# Mutating a minibinder against a phytanoyl-CoA dioxygenase family protein

An arginine stands out at this site, offering both a positive charge and a long stem to pack against. It sits on a helix of the target, a phytanoyl-CoA dioxygenase family protein from Actinomycetes, and faces a helical minibinder of 67 residues. All structures and binding outcomes here come from computational prediction, with no experimental measurement behind them.

Target sequence: MRLTDEEITSYRERGYLLRSAVLSEEEIRLLRTAVPDLITHNTQATLTNKGNGEVRLVFGPHQASEAYANVMRLPRVLEPARQLLGGDVYAHQTKVTLNTRAGGEGWVWHQDYAFWRSRDRVPGPDILSAAVFLDDVTHVNGPLFIVPGSHRGGLLETQDGVLDRERISEVCEVNGIDVPTGPAGSVLYFHGSAIHGSPGNISPFDRRILYITYNAVTNAPEPFADMPPDYVAATDHSALNTVDDSALLAATA

Starting binder: MVEELRKIADDYGQELLKYLLNRFLKNPTSKSLQEYFFEIYFHLDDKELFKKIKKLAKEIAKEAAKK

Modelled complex:
């Protein structure tokens, strides 16, 4: 279902938009069940927690799983990204993050576009992520914290890799902190320059999220020497076309 | 110093971390150092290893600046 003008306006003002019930329980179960295989087939593309050795991130699920390749092309997921970016889009990057129950570590405050501009040479900040909730996301299991409107303020400076603590405090005080929550199957769209992070997860409930980073075809970087791995920064900038709306479940028939 | 950083990246076994190191080493300026730190701070969940990487990379950038 396409976004309304009100939804588009809200995204532009706040830097994010949450849609509930985009994927069915059955579709989410399919995606969730595939996560262990993504990890075992992509060990070079994973990050782990030091404390318990568990995987906290796996890059490139769309290259390793037909289901994950299909989900990023579902009309329900892809069409909103096209509307928000104003045209054809390609998948710049996909990843699954795991904020594991009973001790998973969160992610510090950051802006994704800082990585995509510096590492991947994405020319403009109008690039976004669709975060597909593979588990229920609640206030207790490591939800995303987003600073509404912060996408308009440009990239914050770092000192030895850390965002300026005082500057973060100032922006949070002025803009507030939103905590988008929702059941599995919700999709959170957020702007590449939105300041966000997540706390650690001491609850008994896992929190897994698939991020699909869509970029406008017109915002694709020029080729350069020493490109990052393809699963980090896609070299195929061809416009995505939709698959059939039943594609996830049809593959299991 | 370079050799020790390469071993750290190799032992960790993550392709992105190897890529980031190679990119920094090709042009080890104060700017590229800060970009490298931003990436590894965010991605590396190992505070002690990060301290070691920072120390080695800062020395490499300092030596390069003398040229």

The arginine is target R119. The binder's second helix runs past it toward target P229, Y231 and V232, while the third lies across target W107, H110, F115 and the loop from T158 to V162. Each trial mutates the binder and is compared with the working design, the best so far.

## Trial 1: F38K + Y41M

Both residues sit in the binder's third helix, F38 against target A114, F115, T158 and G161, and Y41 against target V108, G161 and V162. The pair is predicted to impair binding severely and is dropped. The variant has no reliable docked position, so its contacts cannot be read. Putting a charge on a largely nonpolar patch while removing two aromatic rings is a plausible cause.

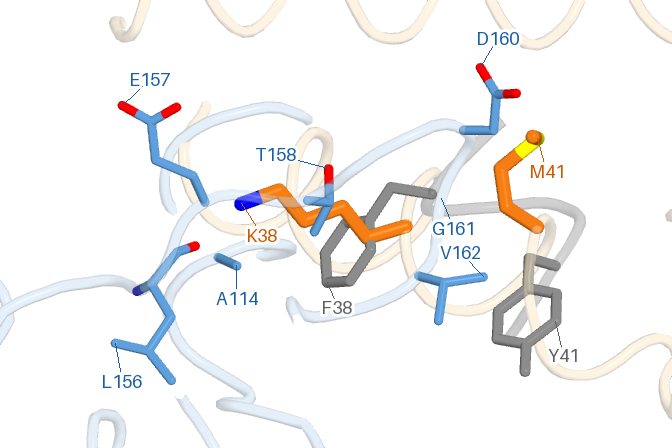
F38K and Y41M, overlaid on the earlier pose near target A114, T158, G161 and V162, with old side chains gray, new ones orange and target residues blue. Here and below, any dashes link polar atoms that lie close in one sampled model; some don't hold up in repeat predictions, and the text doesn't count them.

## Trial 2: L16F + Q34E

L16, in the second helix, rests on target F59 and V232, and Q34, in the third, hydrogen-bonds to target D160. Together the mutations are expected to enhance affinity, and both enter the working design. F16 keeps the leucine's partners and also reaches R119. E34 hydrogen-bonds to target T158 and the backbone of Q159, D160 and G161. Backbone amides suit a carboxylate, which may offset the nearby negative charge of D160. Either mutation could supply the gain.

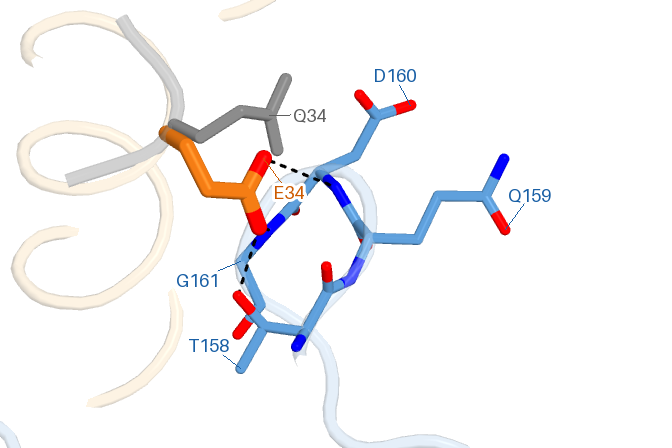
Q34E beside target T158, Q159, D160 and G161.

## Trial 3: F38M + H43Y

F38 starts on the target patch around A114 and F115, and H43, in the same helix, touches target L47. This variant is predicted to improve binding and becomes the working design. M38 stays on A114 and F115, while Y43 spans target L47, F59 and W107 and makes a backbone hydrogen bond to R56. The larger ring probably covers this hydrophobic surface better, though the methionine may contribute too.

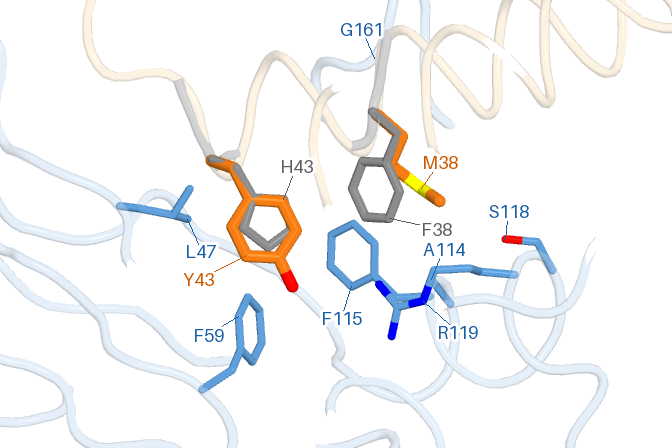
H43Y and F38M with target L47, F59, A114 and F115.

## Trial 4: L20A + F37D

L20, in the second helix, only grazes target R119, and F37, in the third, lies against target D160. A large reduction in affinity is expected, so neither mutation is kept. A20 has no lasting target contact, D37 merely brushes D160 and G161, and binder F16 loses R119 and V232. An added acid near D160 may be repelled, and the smaller alanine may loosen the binder's own helix packing.

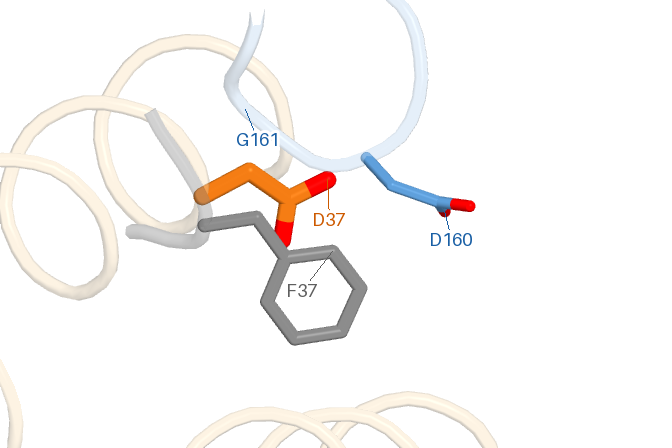
F37D near target D160 and G161.

## Trial 5: F16M + F50K

F16 contacts target F59, R119 and V232, while binder F50, in the fourth helix, scarcely reaches target D160. The combination is predicted to impair binding and is set aside. M16 keeps V232 and picks up P229 but leaves F59 and R119, and binder K50 finds no stable partner on the target. Position 16 may need a ring's breadth, or the lysine may disturb the binder's fold.

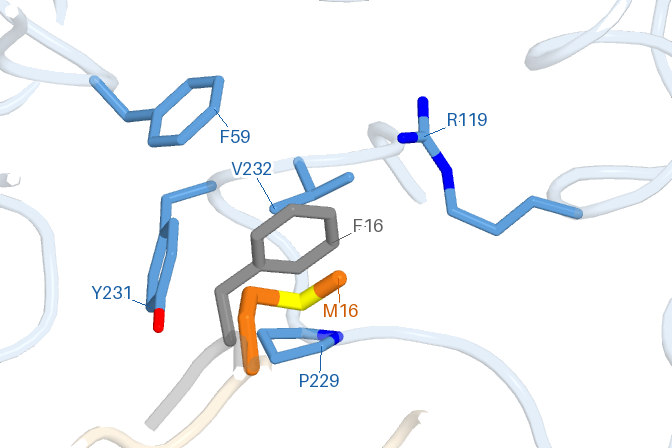
F16M among target F59, R119, P229 and V232.

## Trial 6: M38T + D45L

M38 lies on target A114 and F115. Binder D45, in the loop after the third helix, touches target N49, K50 and R56 and hydrogen-bonds to the K50 backbone. Replacing them is expected to reduce affinity sharply, and the working design stands. T38 gives up A114 and hydrogen-bonds to target T158, while binder L45 loses the backbone bond. Threonine, short, polar and branched, likely suits both the helix and the patch poorly, though the leucine may share the cost.

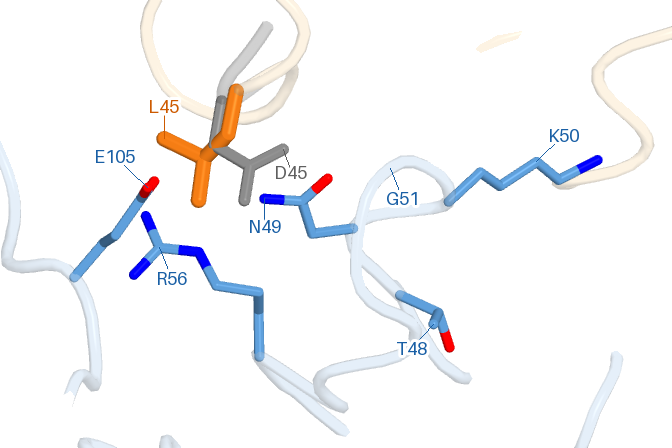
D45L beside target N49, K50, R56 and E105.

## Trial 7: E34D + K58Y

E34 is hydrogen-bonded along the target loop from T158 to G161, and binder K58, in the fourth helix, forms a salt bridge with target D160. These mutations are predicted to impair binding and are discarded. D34 keeps the bond to T158 but loses those to the backbone, while still sitting near the charge of D160. Binder Y58 offers only a neutral hydrogen bond. Shorter reach and the lost charge pairing could both matter.

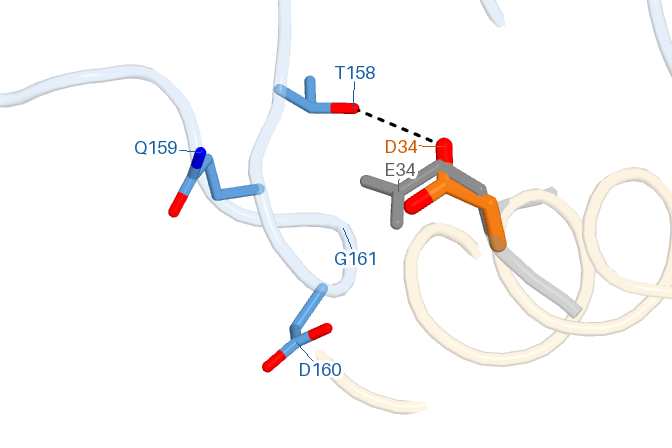
E34D against the target loop of T158, Q159, D160 and G161.

## Trial 8: Q14S + E35Y

Q14, in the loop before the second helix, touches target L47 and hydrogen-bonds to the backbone of target T46. E35, in the third helix, rests on target S118. The pair is expected to reduce affinity greatly and is not adopted. S14 hardly meets L47, Y35 remains on S118, and binder E34 loses part of its hold on the target loop. The bulky tyrosine may shift the third helix, but the contacts do not single out a cause.

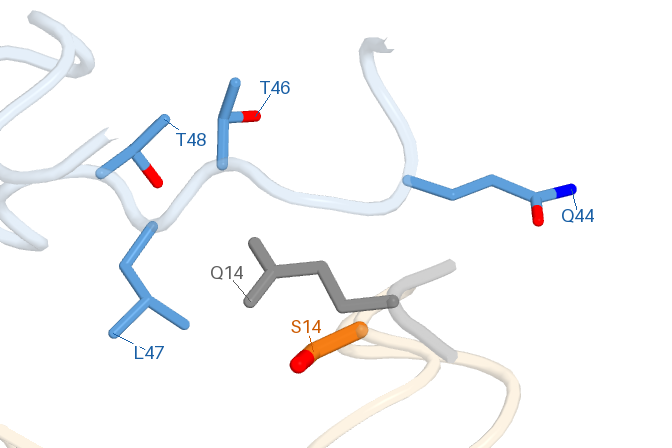
Q14S near target Q44, T46 and L47.

## Trial 9: Q14L + F37L

Here too Q14 begins on target T46 and L47, and F37 on target D160. The two leucines are predicted to improve binding and join the working design. L14 lies along target A45, T46 and L47, and L37 keeps the D160 contact. Nearby, binder Y12 gains target L47, and binder D11 and F16 make backbone hydrogen bonds to target K50 and Y231. This stretch of the binder may be better seated, although the effect of L37 cannot be separated.

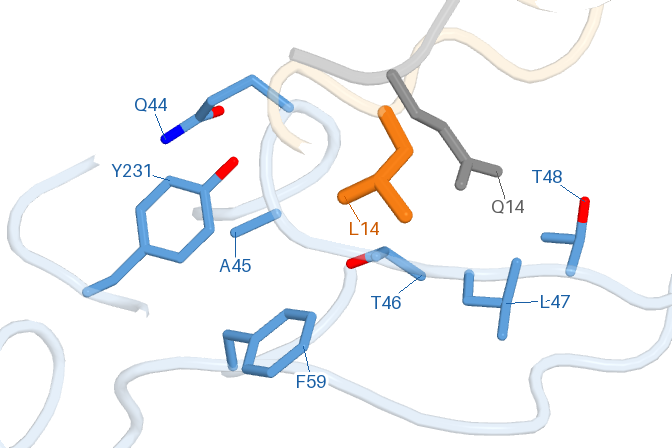
Q14L alongside target A45, T46 and L47.

## Trial 10: E15W + R23Q

In the second helix, E15 touches target P229 and hydrogen-bonds to Y231, and R23 lies against target R119. Affinity is expected to be reduced, so both original residues stay. W15 retains P229 and a backbone bond to target Q44 but loses Y231, and Q23 leaves R119, only skimming D226. Tryptophan cannot accept a hydrogen bond as glutamate does, which may explain part of the loss.

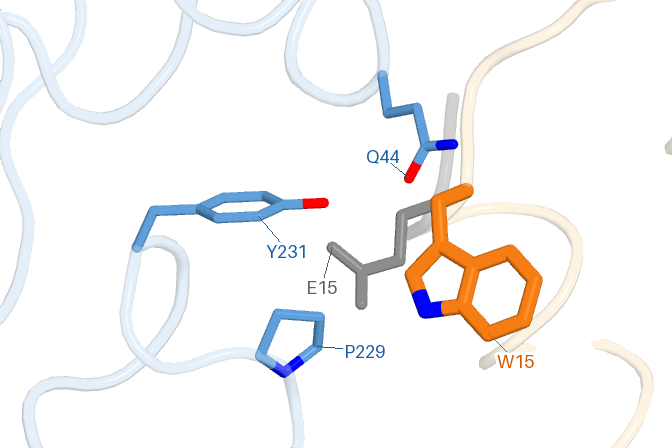
E15W with target Q44, P229 and Y231.

## Trial 11: L14A + D45E

L14 covers target A45, T46 and L47, and binder D45 now lies against target R56 and the like-charged E105. The variant is predicted to leave binding essentially unchanged and is not carried forward. A14 makes only glancing contacts, while binder E45 adds target N49 and a hydrogen bond to the K50 backbone. A loss and a gain may cancel, or neither side chain may matter much. Small size at position 14 therefore seems an incomplete explanation for trial 8.

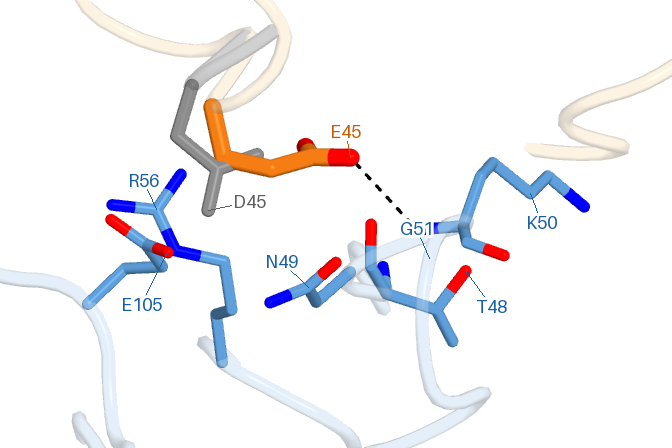
D45E among target N49, K50, R56 and E105.

## Trial 12: Y43D + F50Y

Binder Y43 spans target L47, F59 and W107, and binder F50 now touches target V162. Mutating both is predicted to impair binding, and the variant is dropped. D43 keeps L47 and the backbone bond to R56 but reaches neither aromatic partner. Binder Y50 exchanges V162 for a hydrogen bond to the D160 backbone. Both mutations trade away nonpolar contact, a likely cost.

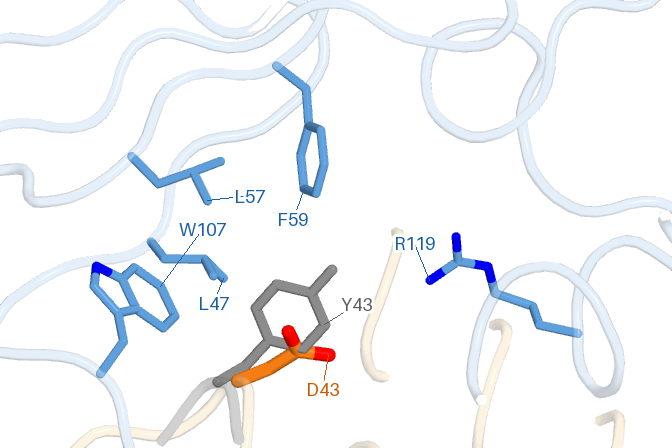
Y43D facing target L47, F59 and W107.

## Trial 13: F16Y + M38Q

F16 sits among target F59, R119 and V232, and M38 now covers target A114, F115, T158 and G161. The substitutions are expected to reduce affinity and are left out. Y16 keeps its neighbors and adds a hydrogen bond to R119, while Q38 loses A114. The new bond may not repay the cost of burying polar groups. Lysine, threonine and glutamine at position 38 all appear in variants predicted to bind less well, suggesting a nonpolar preference.

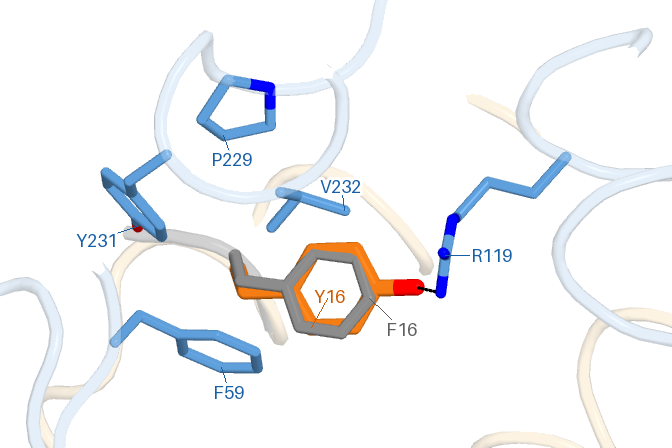
F16Y among target F59, R119, Y231 and V232.

## Trial 14: K26D + D45Y

K26, in the second helix, forms a salt bridge with target D226, and binder D45 touches target R56 and E105. Little change in affinity is expected, and the working design is retained. D26 places a like charge near D226, while binder Y45 lies on target E105 and V108. The salt bridge may be worth little, or removing the acid beside E105 may compensate. Since position 45 appears to accept varied side chains, M38T becomes the likelier cause in trial 6.

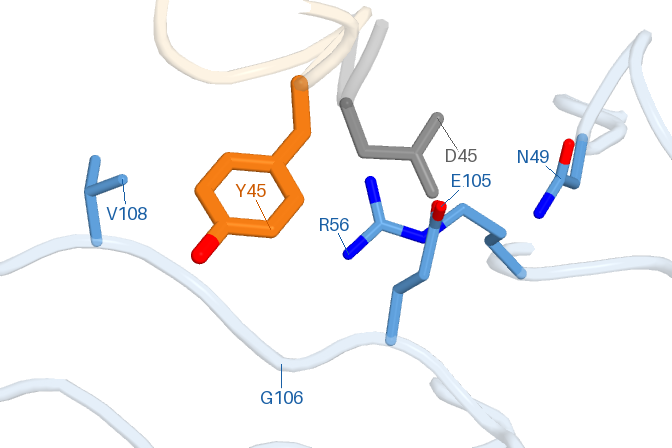
D45Y near target R56, E105 and V108.

## Trial 15: D11L + Y12R

In the first helix, D11 makes a backbone hydrogen bond to target K50, and Y12 lies on target L47 and K50. This pair is predicted to impair binding and is not kept. L11 has no persistent target contact, and R12 just brushes target T48. Losing the ring, and bringing a positive charge toward K50, may unseat this end of the binder.

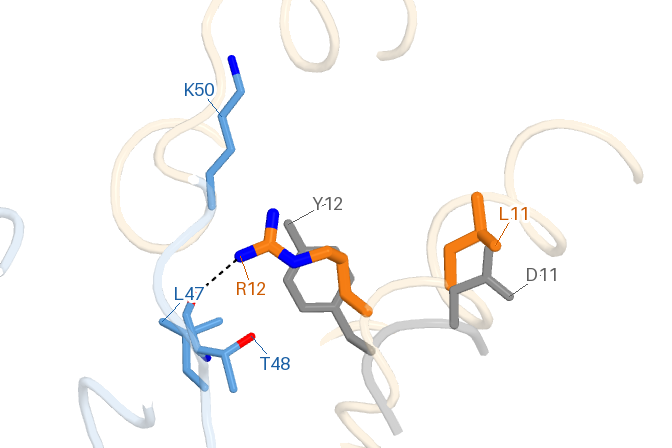
Y12R and D11L near target L47, T48 and K50.

## Trial 16: E39I + F42Q

In the third helix, E39 touches target F115 and forms a salt bridge with R119, while F42 nestles against target W107, H110 and F115. The mutations are expected to reduce affinity, and neither is adopted. I39 touches F115 and R119 without pairing charges. Q42 hydrogen-bonds to H110 but loses W107. That bond probably cannot make up for the missing aromatic packing and salt bridge.

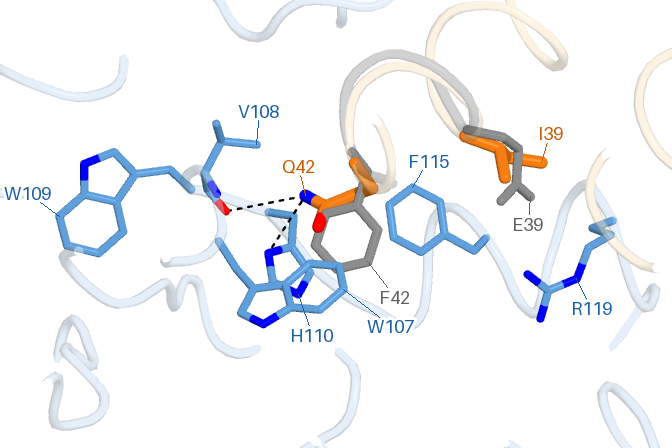
F42Q and E39I with target W107, H110, F115 and R119.

## The resulting design

The best design overall comes from trial 9 and carries Q14L + L16F + Q34E + F37L + F38M + H43Y. It is predicted to improve binding greatly over the start, with a confidently modelled interface.

Final binder: MVEELRKIADDYGLEFLKYLLNRFLKNPTSKSLEEYLMEIYFYLDDKELFKKIKKLAKEIAKEAAKK

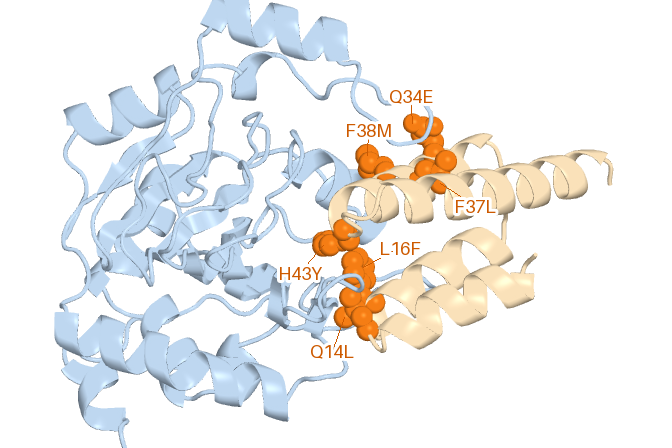
The whole final complex, with the target pale blue, the binder pale orange and side chains that differ from the start as orange spheres.

## What the target wants

Because the mutations come in pairs, preferences at single positions are inferences. The predictions favor a hydrophobic center: binder F16 against target F59, R119 and V232, F42 and Y43 against target W107 and its neighbors, and a nonpolar side chain such as methionine at 38 over target A114 and F115. At the margins they favor binder Y12 on target L47, F50 on target V162, and leucines at 14 and 37, though alanine may serve at 14.

Among polar contacts, they favor binder E34, long enough to reach the backbone of the target's 159 to 161 loop, along with E15 at target Y231, E39 at target R119 and K58 at target D160. Binder positions 26 and 45 look more permissive.

The predictions argue against polar residues at binder positions 38 and 42, acids at 37 and 43, and a shorter acid at 34. They also disfavor giving up nonpolar packing for an extra hydrogen bond.